Interviewer: A phenylalanine sits on a helix at the heart of this site. The target is an rRNA methyltransferase from unclassified Flavobacteriaceae, possibly just one domain: MIMKTISSVNNSTIKAITGLIQKASLRKKSDVFVVEGKRELQLAYRGGFTIDTVFCCPTLFESTTVETWSAQNLGTKNIVLVTEDVYKKISYRNKTEGIISLVKKKAFDLDSIVFKNVNPLILVIENIEKPGNIGAMLRTADASNIDCLLVAEPKTDIYNPNVIRSSVGGFFTVPIGVASNEDIIEFLKQNQIATYAASLQKSISYEKIDFSAPTAVIVGTEATGLSEFWTRESKSNIKIPMLGTLDSMNVSVAAAILLFEATRQRDFYRDIKGI

The starting minibinder is: MADFFDDNDSRAIRAYLRRIYLDFRGRGDPERFERYRRYFLFLRRFFRDFFRFLREDDDDRRR

Predicted complex (target, then binder):
Amino acid sequence: MIMKTISSVNNSTIKAITGLIQKASLRKKSDVFVVEGKRELQLAYRGGFTIDTVFCCPTLFESTTVETWSAQNLGTKNIVLVTEDVYKKISYRNKTEGIISLVKKKAFDLDSIVFKNVNPLILVIENIEKPGNIGAMLRTADASNIDCLLVAEPKTDIYNPNVIRSSVGGFFTVPIGVASNEDIIEFLKQNQIATYAASLQKSISYEKIDFSAPTAVIVGTEATGLSEFWTRESKSNIKIPMLGTLDSMNVSVAAAILLFEATRQRDFYRDIKGI
Amino acid sequence: MADFFDDNDSRAIRAYLRRIYLDFRGRGDPERFERYRRYFLFLRRFFRDFFRFLREDDDDRRR
Repeated sequence: MIMKTISSVNNSTIKAITGLIQKASLRKKSDVFVVEGKRELQLAYRGGFTIDTVFCCPTLFESTTVETWSAQNLGTKNIVLVTEDVYKKISYRNKTEGIISLVKKKAFDLDSIVFKNVNPLILVIENIEKPGNIGAMLRTADASNIDCLLVAEPKTDIYNPNVIRSSVGGFFTVPIGVASNEDIIEFLKQNQIATYAASLQKSISYEKIDFSAPTAVIVGTEATGLSEFWTRESKSNIKIPMLGTLDSMNVSVAAAILLFEATRQRDFYRDIKGI
Repeated sequence: MADFFDDNDSRAIRAYLRRIYLDFRGRGDPERFERYRRYFLFLRRFFRDFFRFLREDDDDRRR
């Protein structure tokens, strides 16, 4: 078997991969993004993503035949071998498995979203800046089996490797939509979905809200909160009462409490992973 | 679970878990109570791992 091997860290392909890992501007321009790890790539393939090019470091990759493994698990034989020094340059995870790939982006059109629950449950995120919080909310969305996560700002860098890593596979399993605030609210209204904005101003405590009906929960950055668009357009502003000496809460914690409360109200037998 | 994150995050989650537990305890149906107990234990594990994740993310940014 004869495959190309890249042994120079100065190779243009290697520089392109490191650019995608390090620079948001390059990620935004590209039609591919970087995914590292066997499990993550398998989830991407199963989630309908197209695996473009697989980079494998043979000394770190534990499978006997990477070409066969990739064909069976990722639907591609497009393999490029890399030396260990090259792999270390392009790796972004602490635990190395010797496999990393370019994966084609999806359009994330609202029209492609299909609701799996009779009463949809949706999380909308607006201007969430920390990749770890976006990833944590995707992990929660997966665990609570919501219908979709909607990103209410086209500029949000959801293909950041730290978002993907932090989601623990949720990036590939949760249906995602990306659109403007206006398109998202129209989509929600057309589907008879009530919106609840997580905001401290003029808000009702969350436990008083009936989340068993079709529901979208809207969360925004902790620093400035949700834009006036969402607090004006939502059916209600909601809060999680704070019992401590500080008035703030991490947005991913707030989202988790709200989504699991909605799941609790909807009958604890929903497909909550791990039960 | 108590000491991994910001005090407010920890208090909010503990308050939520306590509310869920008290709601279960007051029901009186043994089969429903056992299902709720399993759900409560699932939530405790989920939030424990969630706290660990948030701490690791914060440590990564210190680099």

What surrounds that phenylalanine?

Designer: The target's F260 meets the binder's second helix. On the target, A256, I257 and V253 extend the nonpolar surface, with E261 and R264 nearby. All structures and binding effects here are inferred by computation, not observed.

Interviewer: What do the binder edits F33A, D59E and R61D do?

Designer: These residues, in the second helix and tail, have no lasting target contact. Predicted binding is essentially unchanged. D61 only grazes the target around K130 and G132, probably too peripherally to matter. The starting sequence remains the working design.

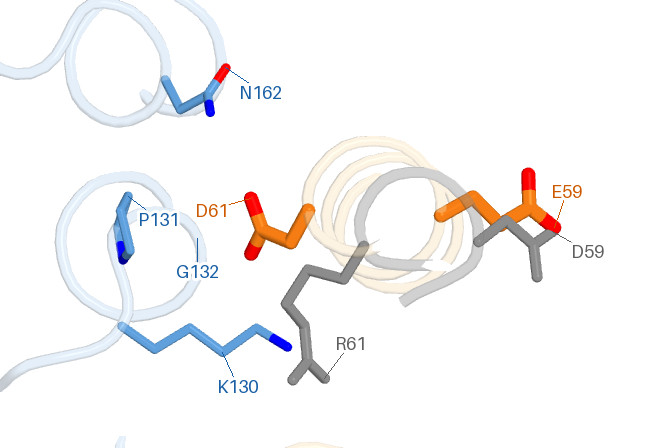
R61D and D59E near the target's K130, P131, G132 and N162, with old side chains gray, new ones orange and target residues blue. The close-ups each come from a single predicted structure, whose polar contacts are dashed; the text goes by what most predictions agree on, which may be fewer bonds.

Interviewer: And R11K, Y16A and Y39Q?

Designer: In the first helix, R11 touches the target's G244, while Y16 lies against Y206 and I257 and hydrogen-bonds to E261. Y39, in the second, bonds to F260's backbone and contacts R264, F268 and I272. The variant ranks far lower, with no reliable placement. Losing both buried rings is a plausible cause, though no edit is isolated.

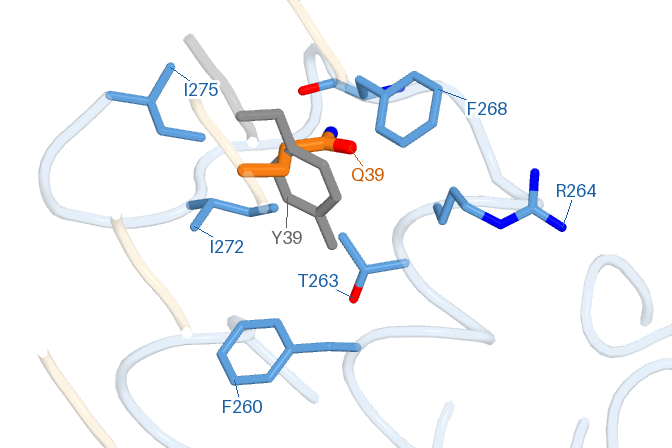
Y39Q overlaid on the earlier pose, near the target's F260, R264, F268 and I272.

Interviewer: What about F42H alone?

Designer: The binder's F42 nestles among the target's F260, I272 and I275. The edit is expected to reduce affinity, and the pose becomes uncertain. Histidine keeps a ring, but is probably too polar for this greasy patch.

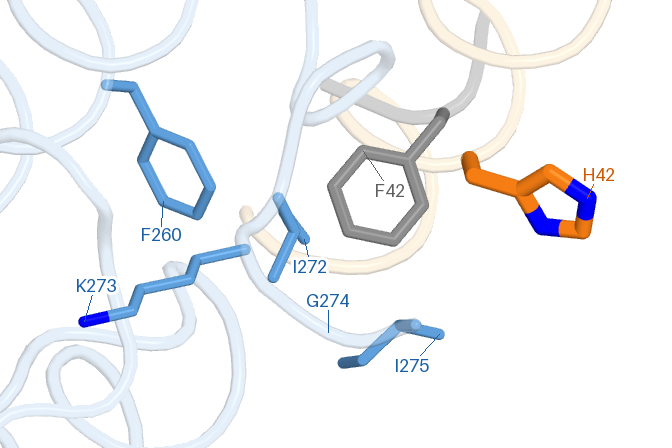
F42H beside the target's F260, I272 and I275.

Interviewer: How do Y39F and F53L fare?

Designer: Y39 has its backbone bond to the target's F260, and F53, farther along that helix, touches S166. Predicted binding is improved, making this the working design. F39 lies against F260, R264, Y269 and I272, while L53 reaches R139 and V168. Shedding a buried hydroxyl may help, or leucine may fit better; the pair shares the credit.

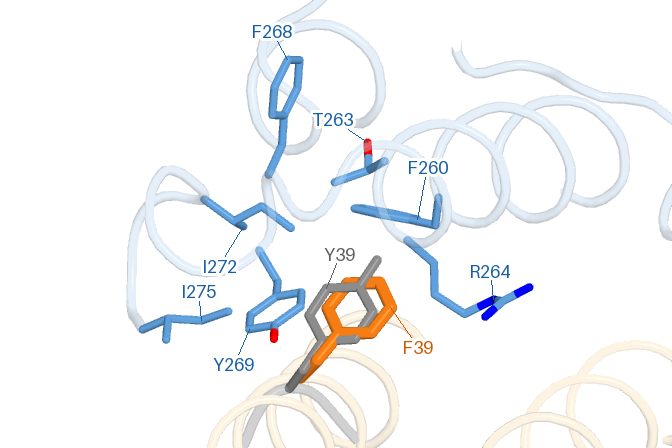
Y39F among the target's F260, R264, Y269 and I272.

Interviewer: What of N8H, R35D and F47Y?

Designer: N8 touches the target's M242 and bonds to S248's backbone, R35 bonds to Y269, and F47 rests on A256 and F260. The calculation strongly disfavors this variant and finds no dependable pose. Aspartate could be repelled by the target's D267, or the new hydroxyl could lack a partner.

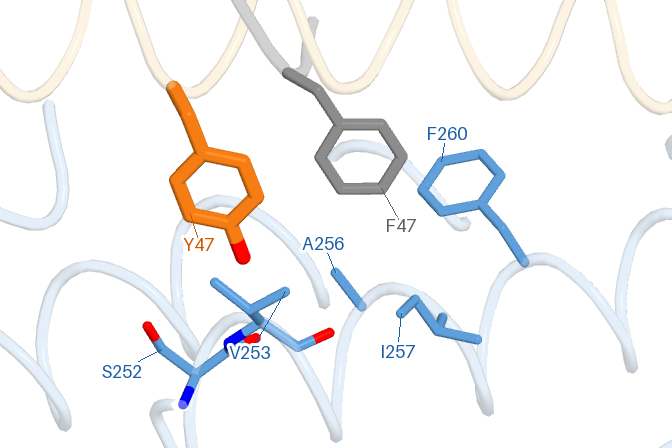
F47Y near the target's V253, A256, I257 and F260.

Interviewer: And F51L?

Designer: F51, in the second helix, touches the target's V253. This variant ranks higher and becomes the working design. L51 has no steady contact, but the binder's F50 gains A256 while its F46 loses R139. A smaller side chain may let the helix settle differently, though the contacts don't clearly explain the gain.

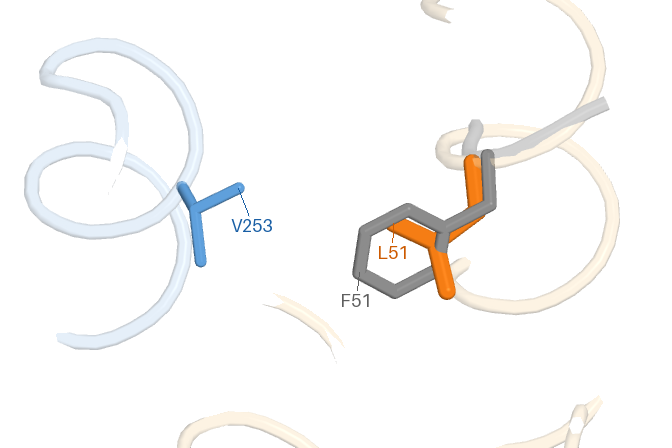
F51L beside the target's V253.

Interviewer: What happens with I20F, F39Y and L53F?

Designer: I20 leans on the target's R264, F39 occupies the patch by F260, and L53 touches R139. Predicted binding is reduced. F20 still meets R264, and F53 shifts to A136 and S166. Y39 regains the backbone bond but loses F39's contacts with Y269 and I272, perhaps a poor trade.

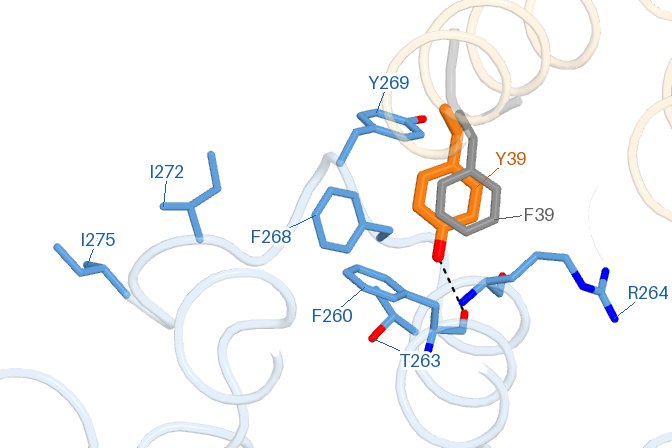
F39Y near the target's F260, R264, Y269 and I272.

Interviewer: How about F4Y, R19Y and R44K?

Designer: F4 and R44 have no steady contacts. R19, in the first helix, bonds to the target's Y206 and forms a salt bridge with E261, though close to the like-charged R264. The variant ranks much lower. Y19 touches E207 and bonds to R264, but nothing replaces its link to E261, and the binder's N8 and R35 also lose contacts. Any of the edits could be responsible.

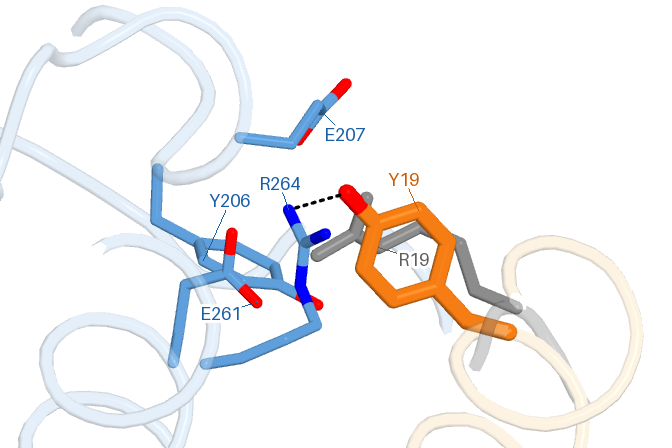
R19Y among the target's Y206, E207, E261 and R264.

Interviewer: And F39Y with L53F, leaving I20 alone?

Designer: F39 again starts against the target's F260, R264, Y269 and I272, and L53 against R139. The pair is disfavored by the calculation. Y39 keeps most of those neighbors this time, while F53 moves toward G132, A136 and S166, and the binder's D57 loses its salt bridge with R165. So these reversions are costly even without I20F, and the restored hydrogen bond apparently doesn't compensate.

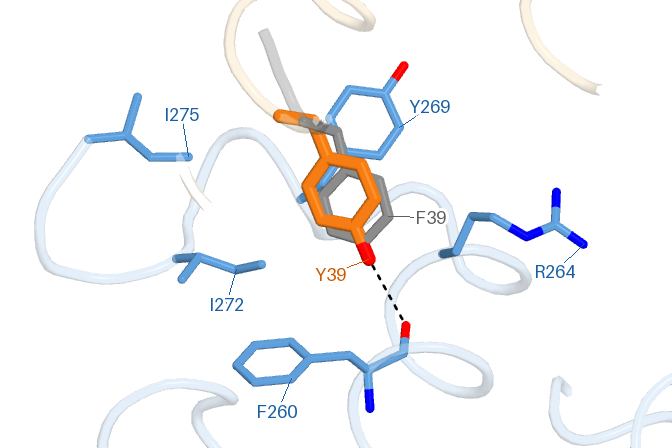
F39Y beside the target's F260, R264, Y269, I272 and I275.

Interviewer: What do R11Y, F42L and F47L do?

Designer: R11 just brushes the target's L246. F42 and F47 flank F260, with F47 also covering A256 and I257. The edits are expected to reduce affinity sharply, and no trustworthy pose emerges. Leucine is nonpolar, but may be too small to replace these rings.

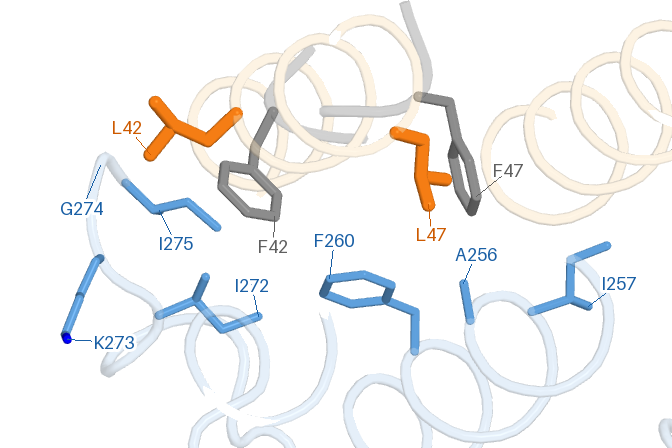
F42L and F47L overlaid on the earlier pose, around the target's A256, I257, F260, I272 and I275.

Interviewer: What about Y36I and R38M?

Designer: Both sit early in the second helix. Y36 bonds to the target's R264 and touches Y269, while R38 lies along I275. Predicted binding is greatly reduced, with the placement unresolved. Isoleucine cannot make that side-chain hydrogen bond and methionine removes a charge, so either might loosen this edge.

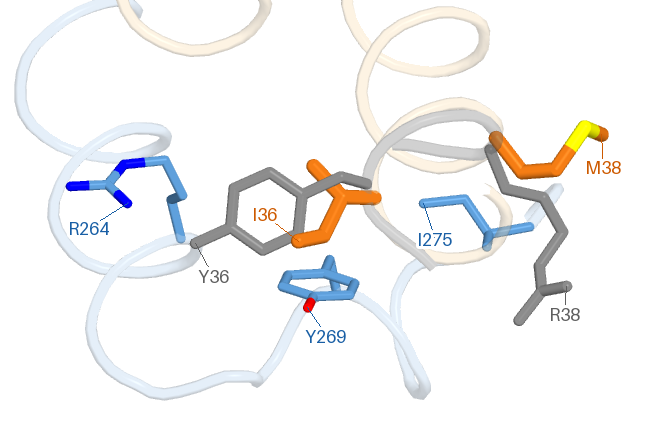
Y36I and R38M overlaid on the earlier pose, near the target's R264, Y269 and I275.

Interviewer: And A12L, R35Y and F42M?

Designer: A12 sits against the target's M249, R35 engages D267 and Y269, and F42 covers F260, I272 and I275. This variant ranks far lower and has no convincing pose. Crowding at M249, a lost salt bridge and a missing ring are all candidates.

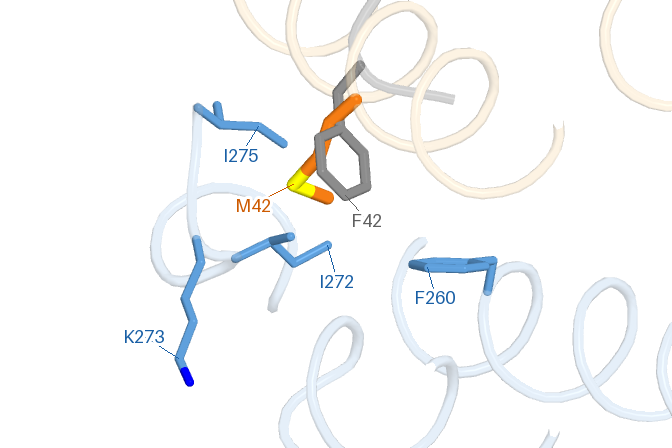
F42M overlaid on the earlier pose, by the target's F260, I272 and I275.

Interviewer: How do Y16V, D23K and Y36W turn out?

Designer: Y16 spans the target's Y206, I257, F260 and E261. D23 forms a salt bridge with R264, to which Y36 also bonds. The calculation heavily disfavors the combination, leaving its position uncertain. Valine probably leaves a gap, and lysine would put a positive charge beside R264.

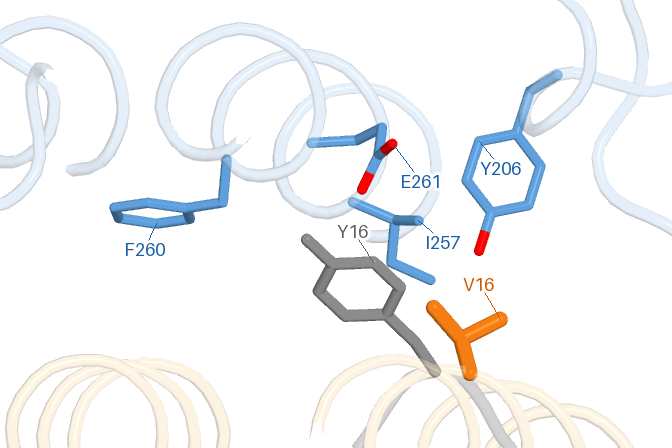
Y16V overlaid on the earlier pose, among the target's Y206, I257, F260 and E261.

Interviewer: What of D23R with F39Y and L53F?

Designer: D23 pairs with the target's R264, F39 sits by F260, and L53 touches R139. Predicted binding is reduced steeply, more than with F39Y and L53F alone, which implicates D23R. R23 now lies against R264, and the binder's R19 loses its salt bridge with E261. Turning attraction into repulsion likely explains the extra cost.

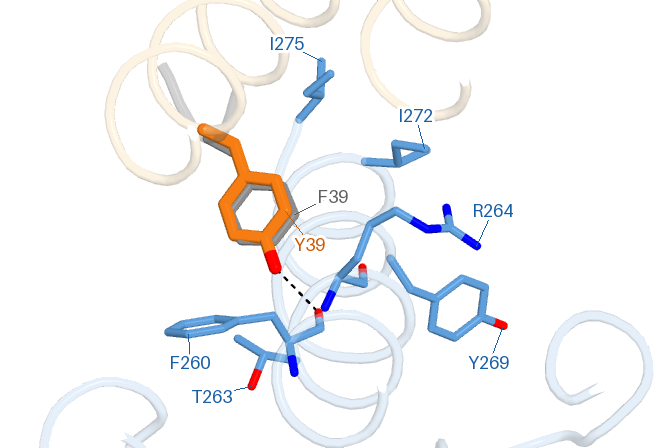
F39Y near the target's F260, R264, Y269 and I272.

Interviewer: And N8A, Y16F and R19Y?

Designer: N8 touches the target's M242 and L246 and bonds to D247's backbone. Y16 and R19 both engage Y206 and E261. These edits are expected to enhance affinity and join the working design. A8 touches D247, F16 keeps the ring contacts without the hydrogen bonds, and Y19 bonds to both E261 and R264. Y19 may take over the old Y16's polar role, which would fit its different showing earlier, but no edit is isolated.

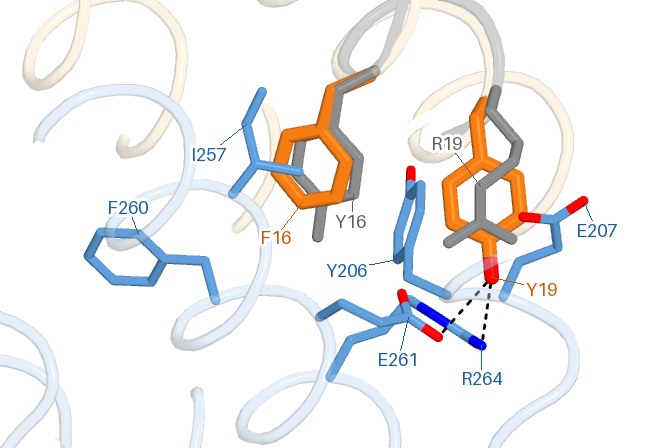
Y16F and R19Y among the target's Y206, E207, I257, F260, E261 and R264.

Interviewer: Which design is best overall?

Designer: That last one, carrying N8A, Y16F, R19Y, Y39F, F51L and F53L. It ranks far higher than the start, with a confidently predicted interface: MADFFDDADSRAIRAFLRYIYLDFRGRGDPERFERYRRFFLFLRRFFRDFLRLLREDDDDRRR

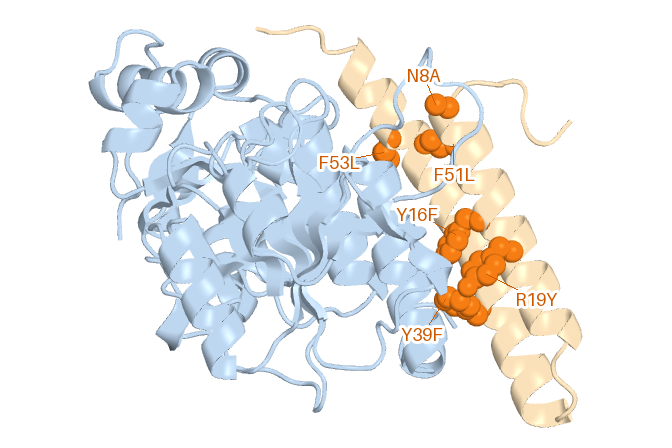
The final complex, with the target pale blue, the binder pale orange and side chains that differ from the start as orange spheres.

Interviewer: So what does this target want?

Designer: The predictions favor aromatic rings around its F260, supplied by the binder's F16, F39, F42, F46 and F47, with F50 continuing over A256 and V253. They prefer leucine to phenylalanine at binder position 51 and, together with F39, at 53.

At the rim, they favor an acidic residue at binder position 23 facing the target's R264. The best design also has R35 paired with the target's D267, and Y19 linking E261 and R264 alongside F16. The predictions argue most directly against histidine at binder position 42 and positive charge at 23. Shrinking the core rings also looks costly, although that evidence comes only from combined edits.